Side-chain edits in a nanobody against an Actinomycetes carrier domain-containing protein

Target, a carrier domain-containing protein from Actinomycetes, or possibly one domain of it: MTSSGVGHQFVMDFLRERRPDIGPLDPNLDLIESRIISSMMFVEFLYRLEEKTGQEINLEDVVPDDFRTINQIEARFFS

Starting nanobody (VHH): EVQLVESGGGVVQPGGSLRLSCVASRIIYILEDVAWYRQTPGNQRDWLATIMAIGLTFYADSVKGRFTVSRDNAKNTVYLQMNSLRPEDTALYYCRDLDGDYWGQGTLVTVSS

The two are predicted to dock like this:
Amino acid sequence: MTSSGVGHQFVMDFLRERRPDIGPLDPNLDLIESRIISSMMFVEFLYRLEEKTGQEINLEDVVPDDFRTINQIEARFFS
Amino acid sequence: EVQLVESGGGVVQPGGSLRLSCVASRIIYILEDVAWYRQTPGNQRDWLATIMAIGLTFYADSVKGRFTVSRDNAKNTVYLQMNSLRPEDTALYYCRDLDGDYWGQGTLVTVSS
Repeated sequence: MTSSGVGHQFVMDFLRERRPDIGPLDPNLDLIESRIISSMMFVEFLYRLEEKTGQEINLEDVVPDDFRTINQIEARFFS
Repeated sequence: EVQLVESGGGVVQPGGSLRLSCVASRIIYILEDVAWYRQTPGNQRDWLATIMAIGLTFYADSVKGRFTVSRDNAKNTVYLQMNSLRPEDTALYYCRDLDGDYWGQGTLVTVSS
């Protein structure tokens, strides 16, 4: 299995904390359409992302399409 | 017990616009995370857009740039502004409350020349 790197693992770790039995996800699966990430989880995710990356991430500056898939999150915040 | 009520559907020509509205059947029920879907006969409901209580909006690629989801919290109402309508947008449109998993009965949009 090809590793997608730190960003992919970070997202999966976050999801598994809330859904311990969640299996592998297609890195192109739309996390919003599939309702894997809710509004409450999204705010928590941003906080964890700030903690992980050291970047200040304000809700007002969020570009929604950066958060649709695992690949998009990795490209935006972990590349 | 809680149902959503869509309105604003109708018949328009290609290139036209419509604004759909979504309210809850109970005044006390506050809409938070709401999504719009549409369905054509014989097919699954297709996700179109989501507006989160925190203000973020997300769109399916098929409608991005043409549809805008918004909310008016004072009226407890969510809207779907549909511009540049095409015949393939003809469908029954539903709103869905994501917290309670409540749906409406749908409002019909017909786009024909």

The site spans helices and loops of the target. It offers hydrophobic side chains at I32, F42, V43, L59, V62 and P64, serines at S38 and S39, and charges at D30, E33, R35, D65 and R68. The starting nanobody covers the hydrophobic residues with CDR2, meets S39 with CDR1 and R35 with CDR3, and rests its framework against E33, D65 and R68.

All structures and binding outcomes here come from prediction, and none has been measured. Residues are numbered sequentially along each chain, not by an antibody scheme. Each design is made from and compared with the template, the best design up to that point.

T50A, in CDR2 of the starting nanobody, has a strongly negative predicted effect. T50 only grazes target I32, yet with alanine the model cannot place the nanobody reliably. So light a contact does not explain the loss; the threonine may also support neighbouring CDR2 side chains.

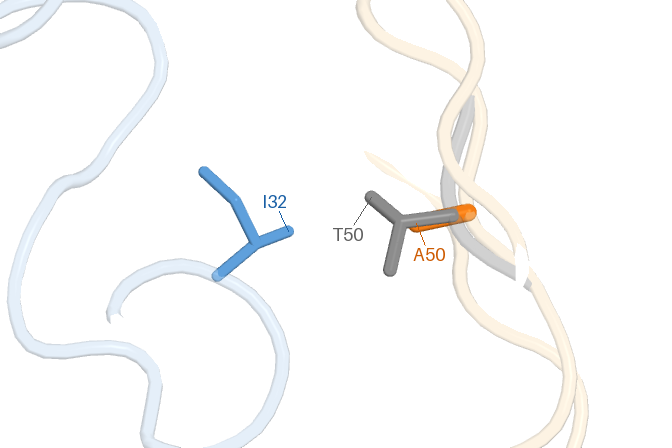
T50A overlaid on the template's pose near target I32, with the old side chain in gray, the new one in orange and the target's residues in blue. These views use one predicted model apiece and draw its polar contacts as dashes; the description keeps to bonds found in a majority of the models.

D101L makes the nanobody less likely to bind, by the model. The CDR3 aspartate lies just within reach of target R35, whereas leucine makes no consistent contact with the target. The negative charge may help offset the closeness of target R35 to the nanobody's own R96.

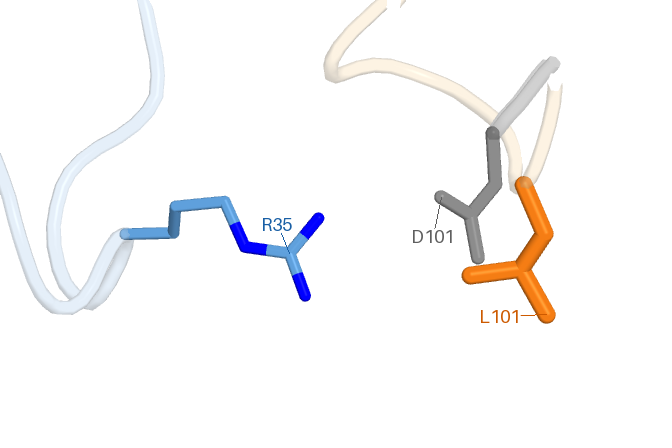
D101L beside target R35.

With I54W, the predicted effect is large and negative. I54, in CDR2, sits against target V43 and L59, and the tryptophan design has no well-defined binding mode. The broad indole ring is plausibly too large for this part of the hydrophobic patch.

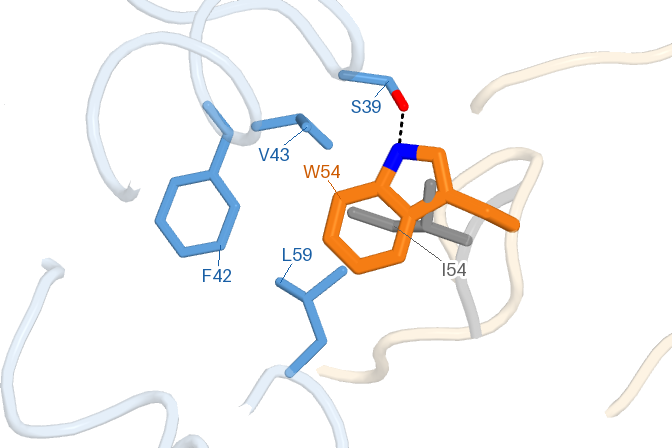
I54W with target S39, F42, V43 and L59.

M52H+L98Y is far less likely to bind, by the model. In the template, M52 of CDR2 lies against target S39 and F42, while L98 of CDR3 touches target R35 and hydrogen-bonds to it through the backbone. No dependable complex emerges after the edits. Either a polar ring beside F42 or extra bulk beside R35 could be responsible.

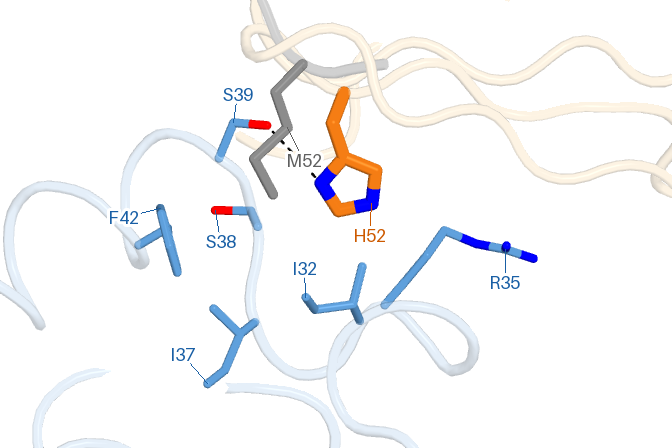
M52H with target I32, R35, I37, S38, S39 and F42.

The predicted effect of F58L is strongly negative. This CDR2 ring contacts target I32, P64 and R68, and with leucine the nanobody's placement becomes uncertain. Because leucine is also hydrophobic, the position appears to need the reach or flat face of the ring.

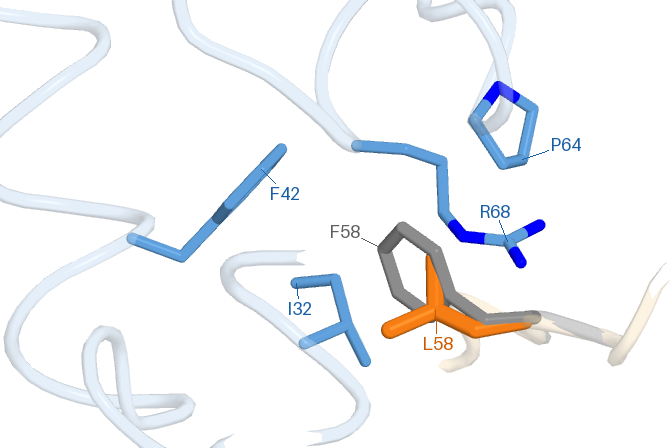
F58L overlaid on the template's pose, with target I32, F42, P64 and R68.

L56V+F58L leaves the nanobody much less likely to bind, by the model. L56, in CDR2, fills the space against target F42, L59 and V62, next to the surface that F58 covers. With both side chains reduced, the model settles on no clear arrangement. F58L alone is enough for such a loss, so the effect of valine remains unknown.

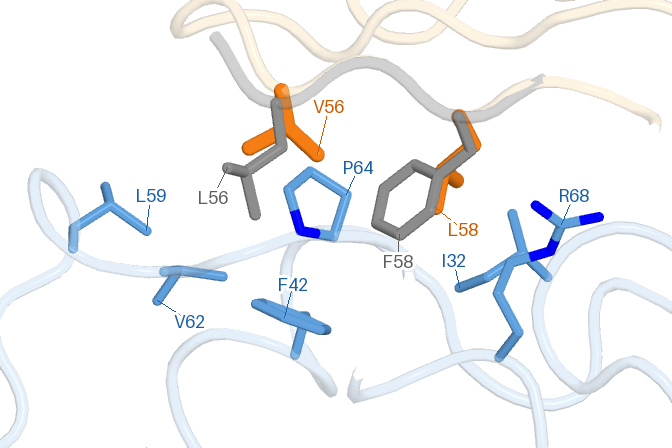
L56V+F58L overlaid on the template's pose, with target I32, F42, L59, V62, P64 and R68.

M52F makes the nanobody more likely to bind, by the model. Phenylalanine keeps the methionine's contacts with target S39 and F42 and adds I32 and S38. Nanobody D33, in CDR1, also gains a further hydrogen bond to target S39. A rigid, nonpolar ring probably fills this space more completely than a flexible methionine does. M52F is carried forward in the new template.

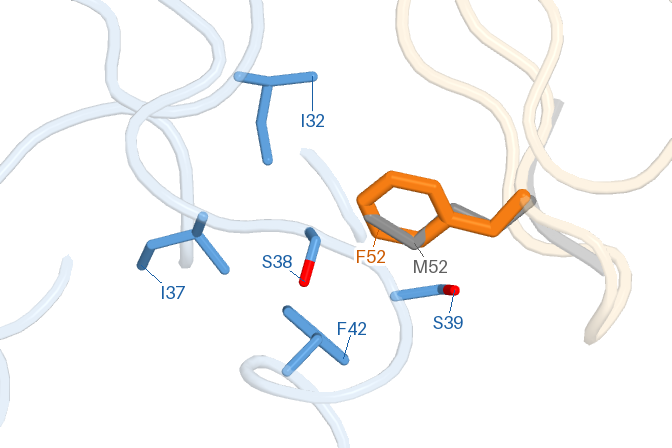
M52F with target I32, I37, S38, S39 and F42.

For F52D+Y59F, the predicted effect is sharply negative. The template's F52 contacts target I32, S38, S39 and F42, and its Y59, also in CDR2, hydrogen-bonds to target R68; the edited design cannot be placed with confidence. The Y59 bond uses the backbone, which phenylalanine retains. A charge set against hydrophobic residues by F52D is therefore the likelier cause, although the edits are not separated.

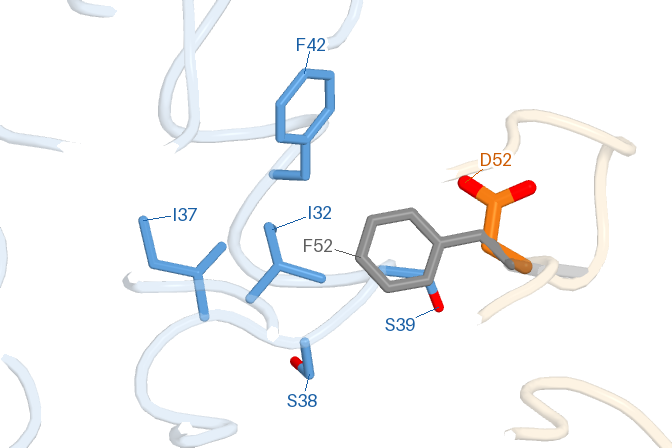
F52D overlaid on the template's pose, with target I32, I37, S38, S39 and F42.

By the model, F52L+F58L is far less likely to bind. The pair removes both rings that flank target I32, one extending to F42 and the other to P64, and no reliable complex remains. Given the damage from F58L alone, this says little about leucine at position 52.

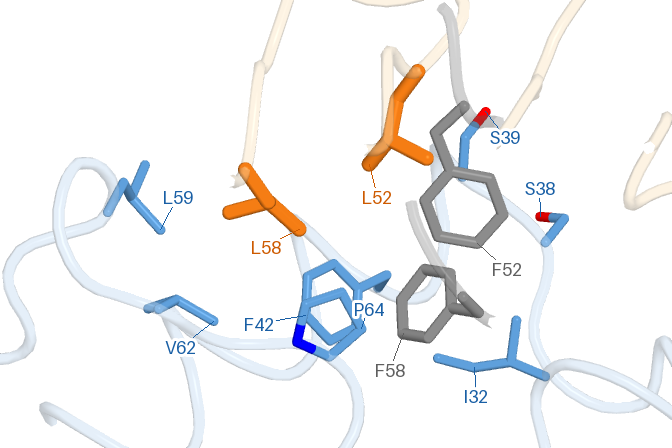
F52L+F58L with target I32, S38, S39, F42, L59, V62 and P64.

L56H has a large negative predicted effect. The leucine's partners on the target, F42, L59 and V62, are all nonpolar, and histidine leaves the binding mode unresolved. Burying its polar ring nitrogens without hydrogen-bond partners is probably costly.

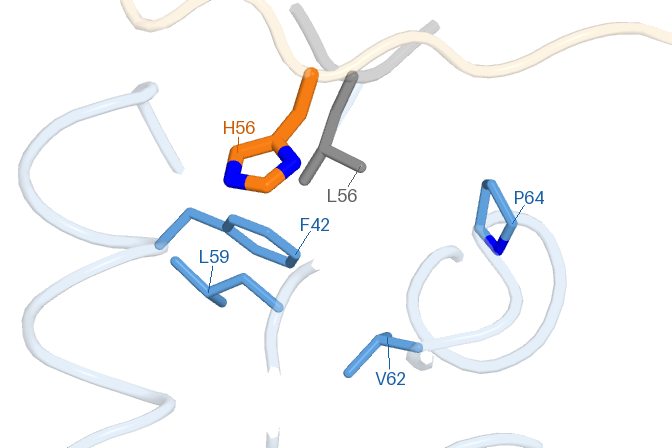
L56H with target F42, L59, V62 and P64.

L56F+R96L is about as likely to bind as the template, by the model. F56 keeps the contacts with target F42, L59 and V62 and also reaches L46, while nanobody F58 gains contact with F42. In CDR3, L96 removes a positive charge near target R35 but gives up most of the packing there. Nanobody D33 also loses its hydrogen bond to the target S39 backbone, and nanobody I54 loses contact with target L59. The gains and losses seem to cancel, and neither edit is kept.

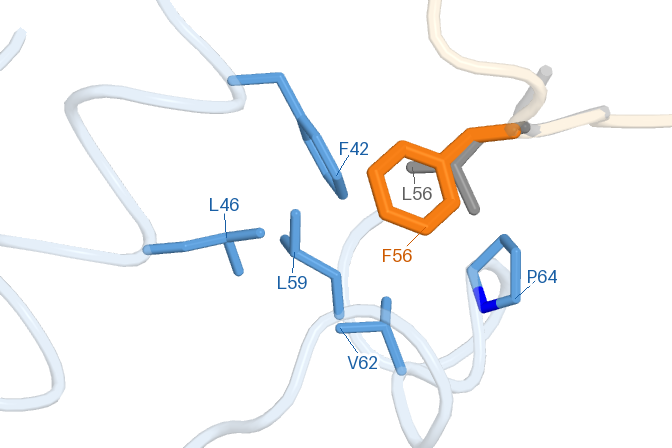
L56F with target F42, L46, L59, V62 and P64.

F58L, now made alone on the template carrying F52, again has a strongly negative predicted effect. Without the ring against target I32, P64 and R68, the model finds no convincing fit. The added ring at position 52 apparently cannot stand in for the one at 58.

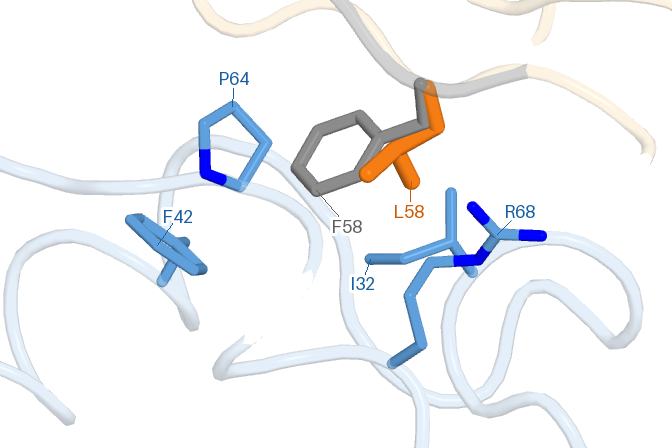
F58L overlaid on the template's pose, with target I32, F42, P64 and R68.

F58L+R96G is much less likely to bind, by the model. Besides losing the F58 ring, it removes the arginine that both packs against target R35 and brings a like charge near it. The complex is again poorly defined, so any relief from repulsion appears too small to make up for F58L.

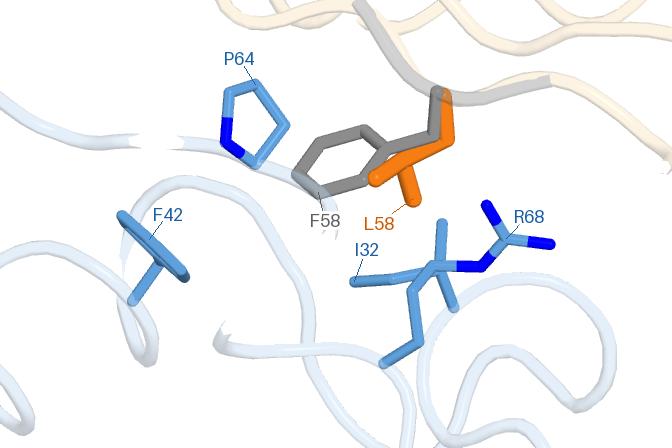
The F58L edit of F58L+R96G overlaid on the template's pose, with target I32, F42, P64 and R68.

For I54F+L98N, the predicted effect is positive. In this template I54 contacts only target L59, whereas F54 spans S39, V43 and L59, and nanobody L56 gives up its own contact with L59. N98 stays against target R35 and restores the backbone hydrogen bond that L98 makes in the starting design but lacks in this template. Phenylalanine may fit where the larger tryptophan does not, and asparagine may suit a charged neighbour, but neither edit can be credited alone. Both pass into the template.

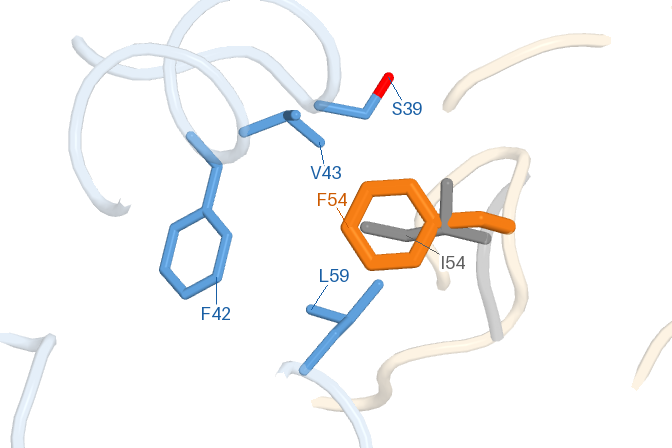
I54F with target S39, F42, V43 and L59.

D33S+R96H makes the nanobody far less likely to bind, by the model. S33 keeps the aspartate's hydrogen bonds to target S39 but no longer packs against it. H96 still contacts target R35, without the like-charge pairing, while nanobody N98 loses its backbone bond to R35. Elsewhere in the nanobody, Y37 gains a hydrogen bond to R35, the A53 backbone gains one to S39, and F54 reaches target F42. These mixed changes do not account for so large a drop.

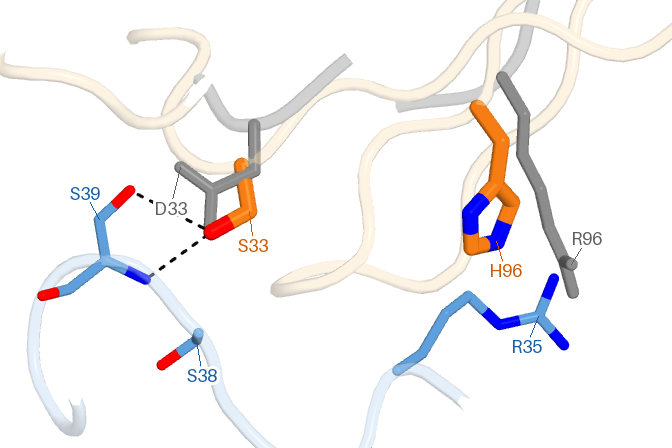
D33S+R96H with target R35, S38 and S39.

The predicted effect of F52R+F58K is heavily negative. In the template, F52 lies against target S38, S39 and F42, and F58 against I32 and P64. With flexible, positively charged side chains in their place, no credible complex forms in the model. The charges probably suit this largely nonpolar surface poorly, and K58 may also be repelled by target R68.

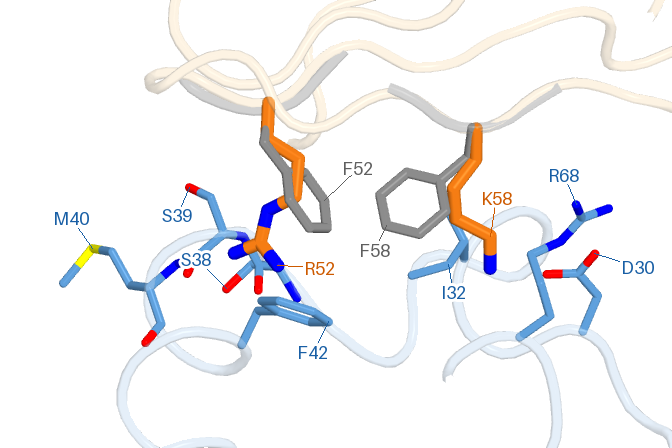
F52R+F58K overlaid on the template's pose, with target residues including I32, S38, S39, F42 and R68.

The best design overall is M52F+I54F+L98N. It has a confidently predicted interface and, by the model, is far more likely to bind than the starting nanobody.

Final nanobody: EVQLVESGGGVVQPGGSLRLSCVASRIIYILEDVAWYRQTPGNQRDWLATIFAFGLTFYADSVKGRFTVSRDNAKNTVYLQMNSLRPEDTALYYCRDNDGDYWGQGTLVTVSS

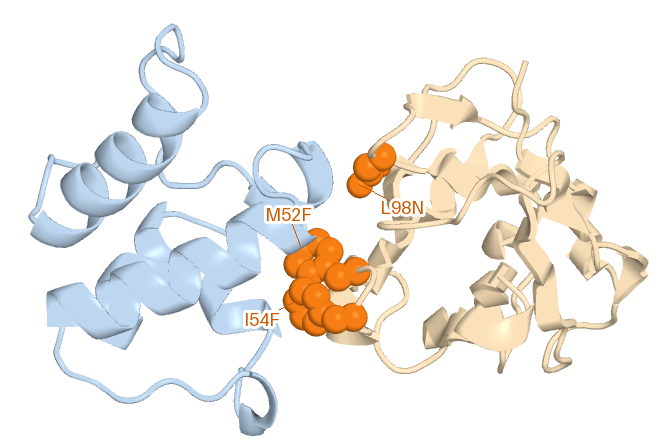
The final complex, with the target in pale blue, the nanobody in pale orange and the side chains changed by M52F+I54F+L98N as orange spheres.

Against this target, the predictions favor a hydrophobic, largely aromatic CDR2. Nanobody F52 covers target S38, S39 and F42, and F58 covers I32 and P64; single edits support phenylalanine at both. Position 54 accepts isoleucine or phenylalanine near target V43 and L59. Position 56 calls for a nonpolar side chain against target F42 and V62, with leucine retained and phenylalanine tolerated alongside R96L. T50 is best kept beside target I32.

Around this core, the favored design keeps a polar rim. Nanobody D33 hydrogen-bonds to target S39, R96 and N98 meet target R35, the Y59 backbone bonds to target R68, and K64 forms a salt bridge with target D65, while framework W47 lies against target E33 and R68. None of these nanobody positions is tested by a single edit. The predictions disfavor alanine at 50, tryptophan at 54, histidine at 56, leucine at 58 or 101, and the pair D33S+R96H, as well as every design tried that puts a polar or charged side chain at 52 or 58.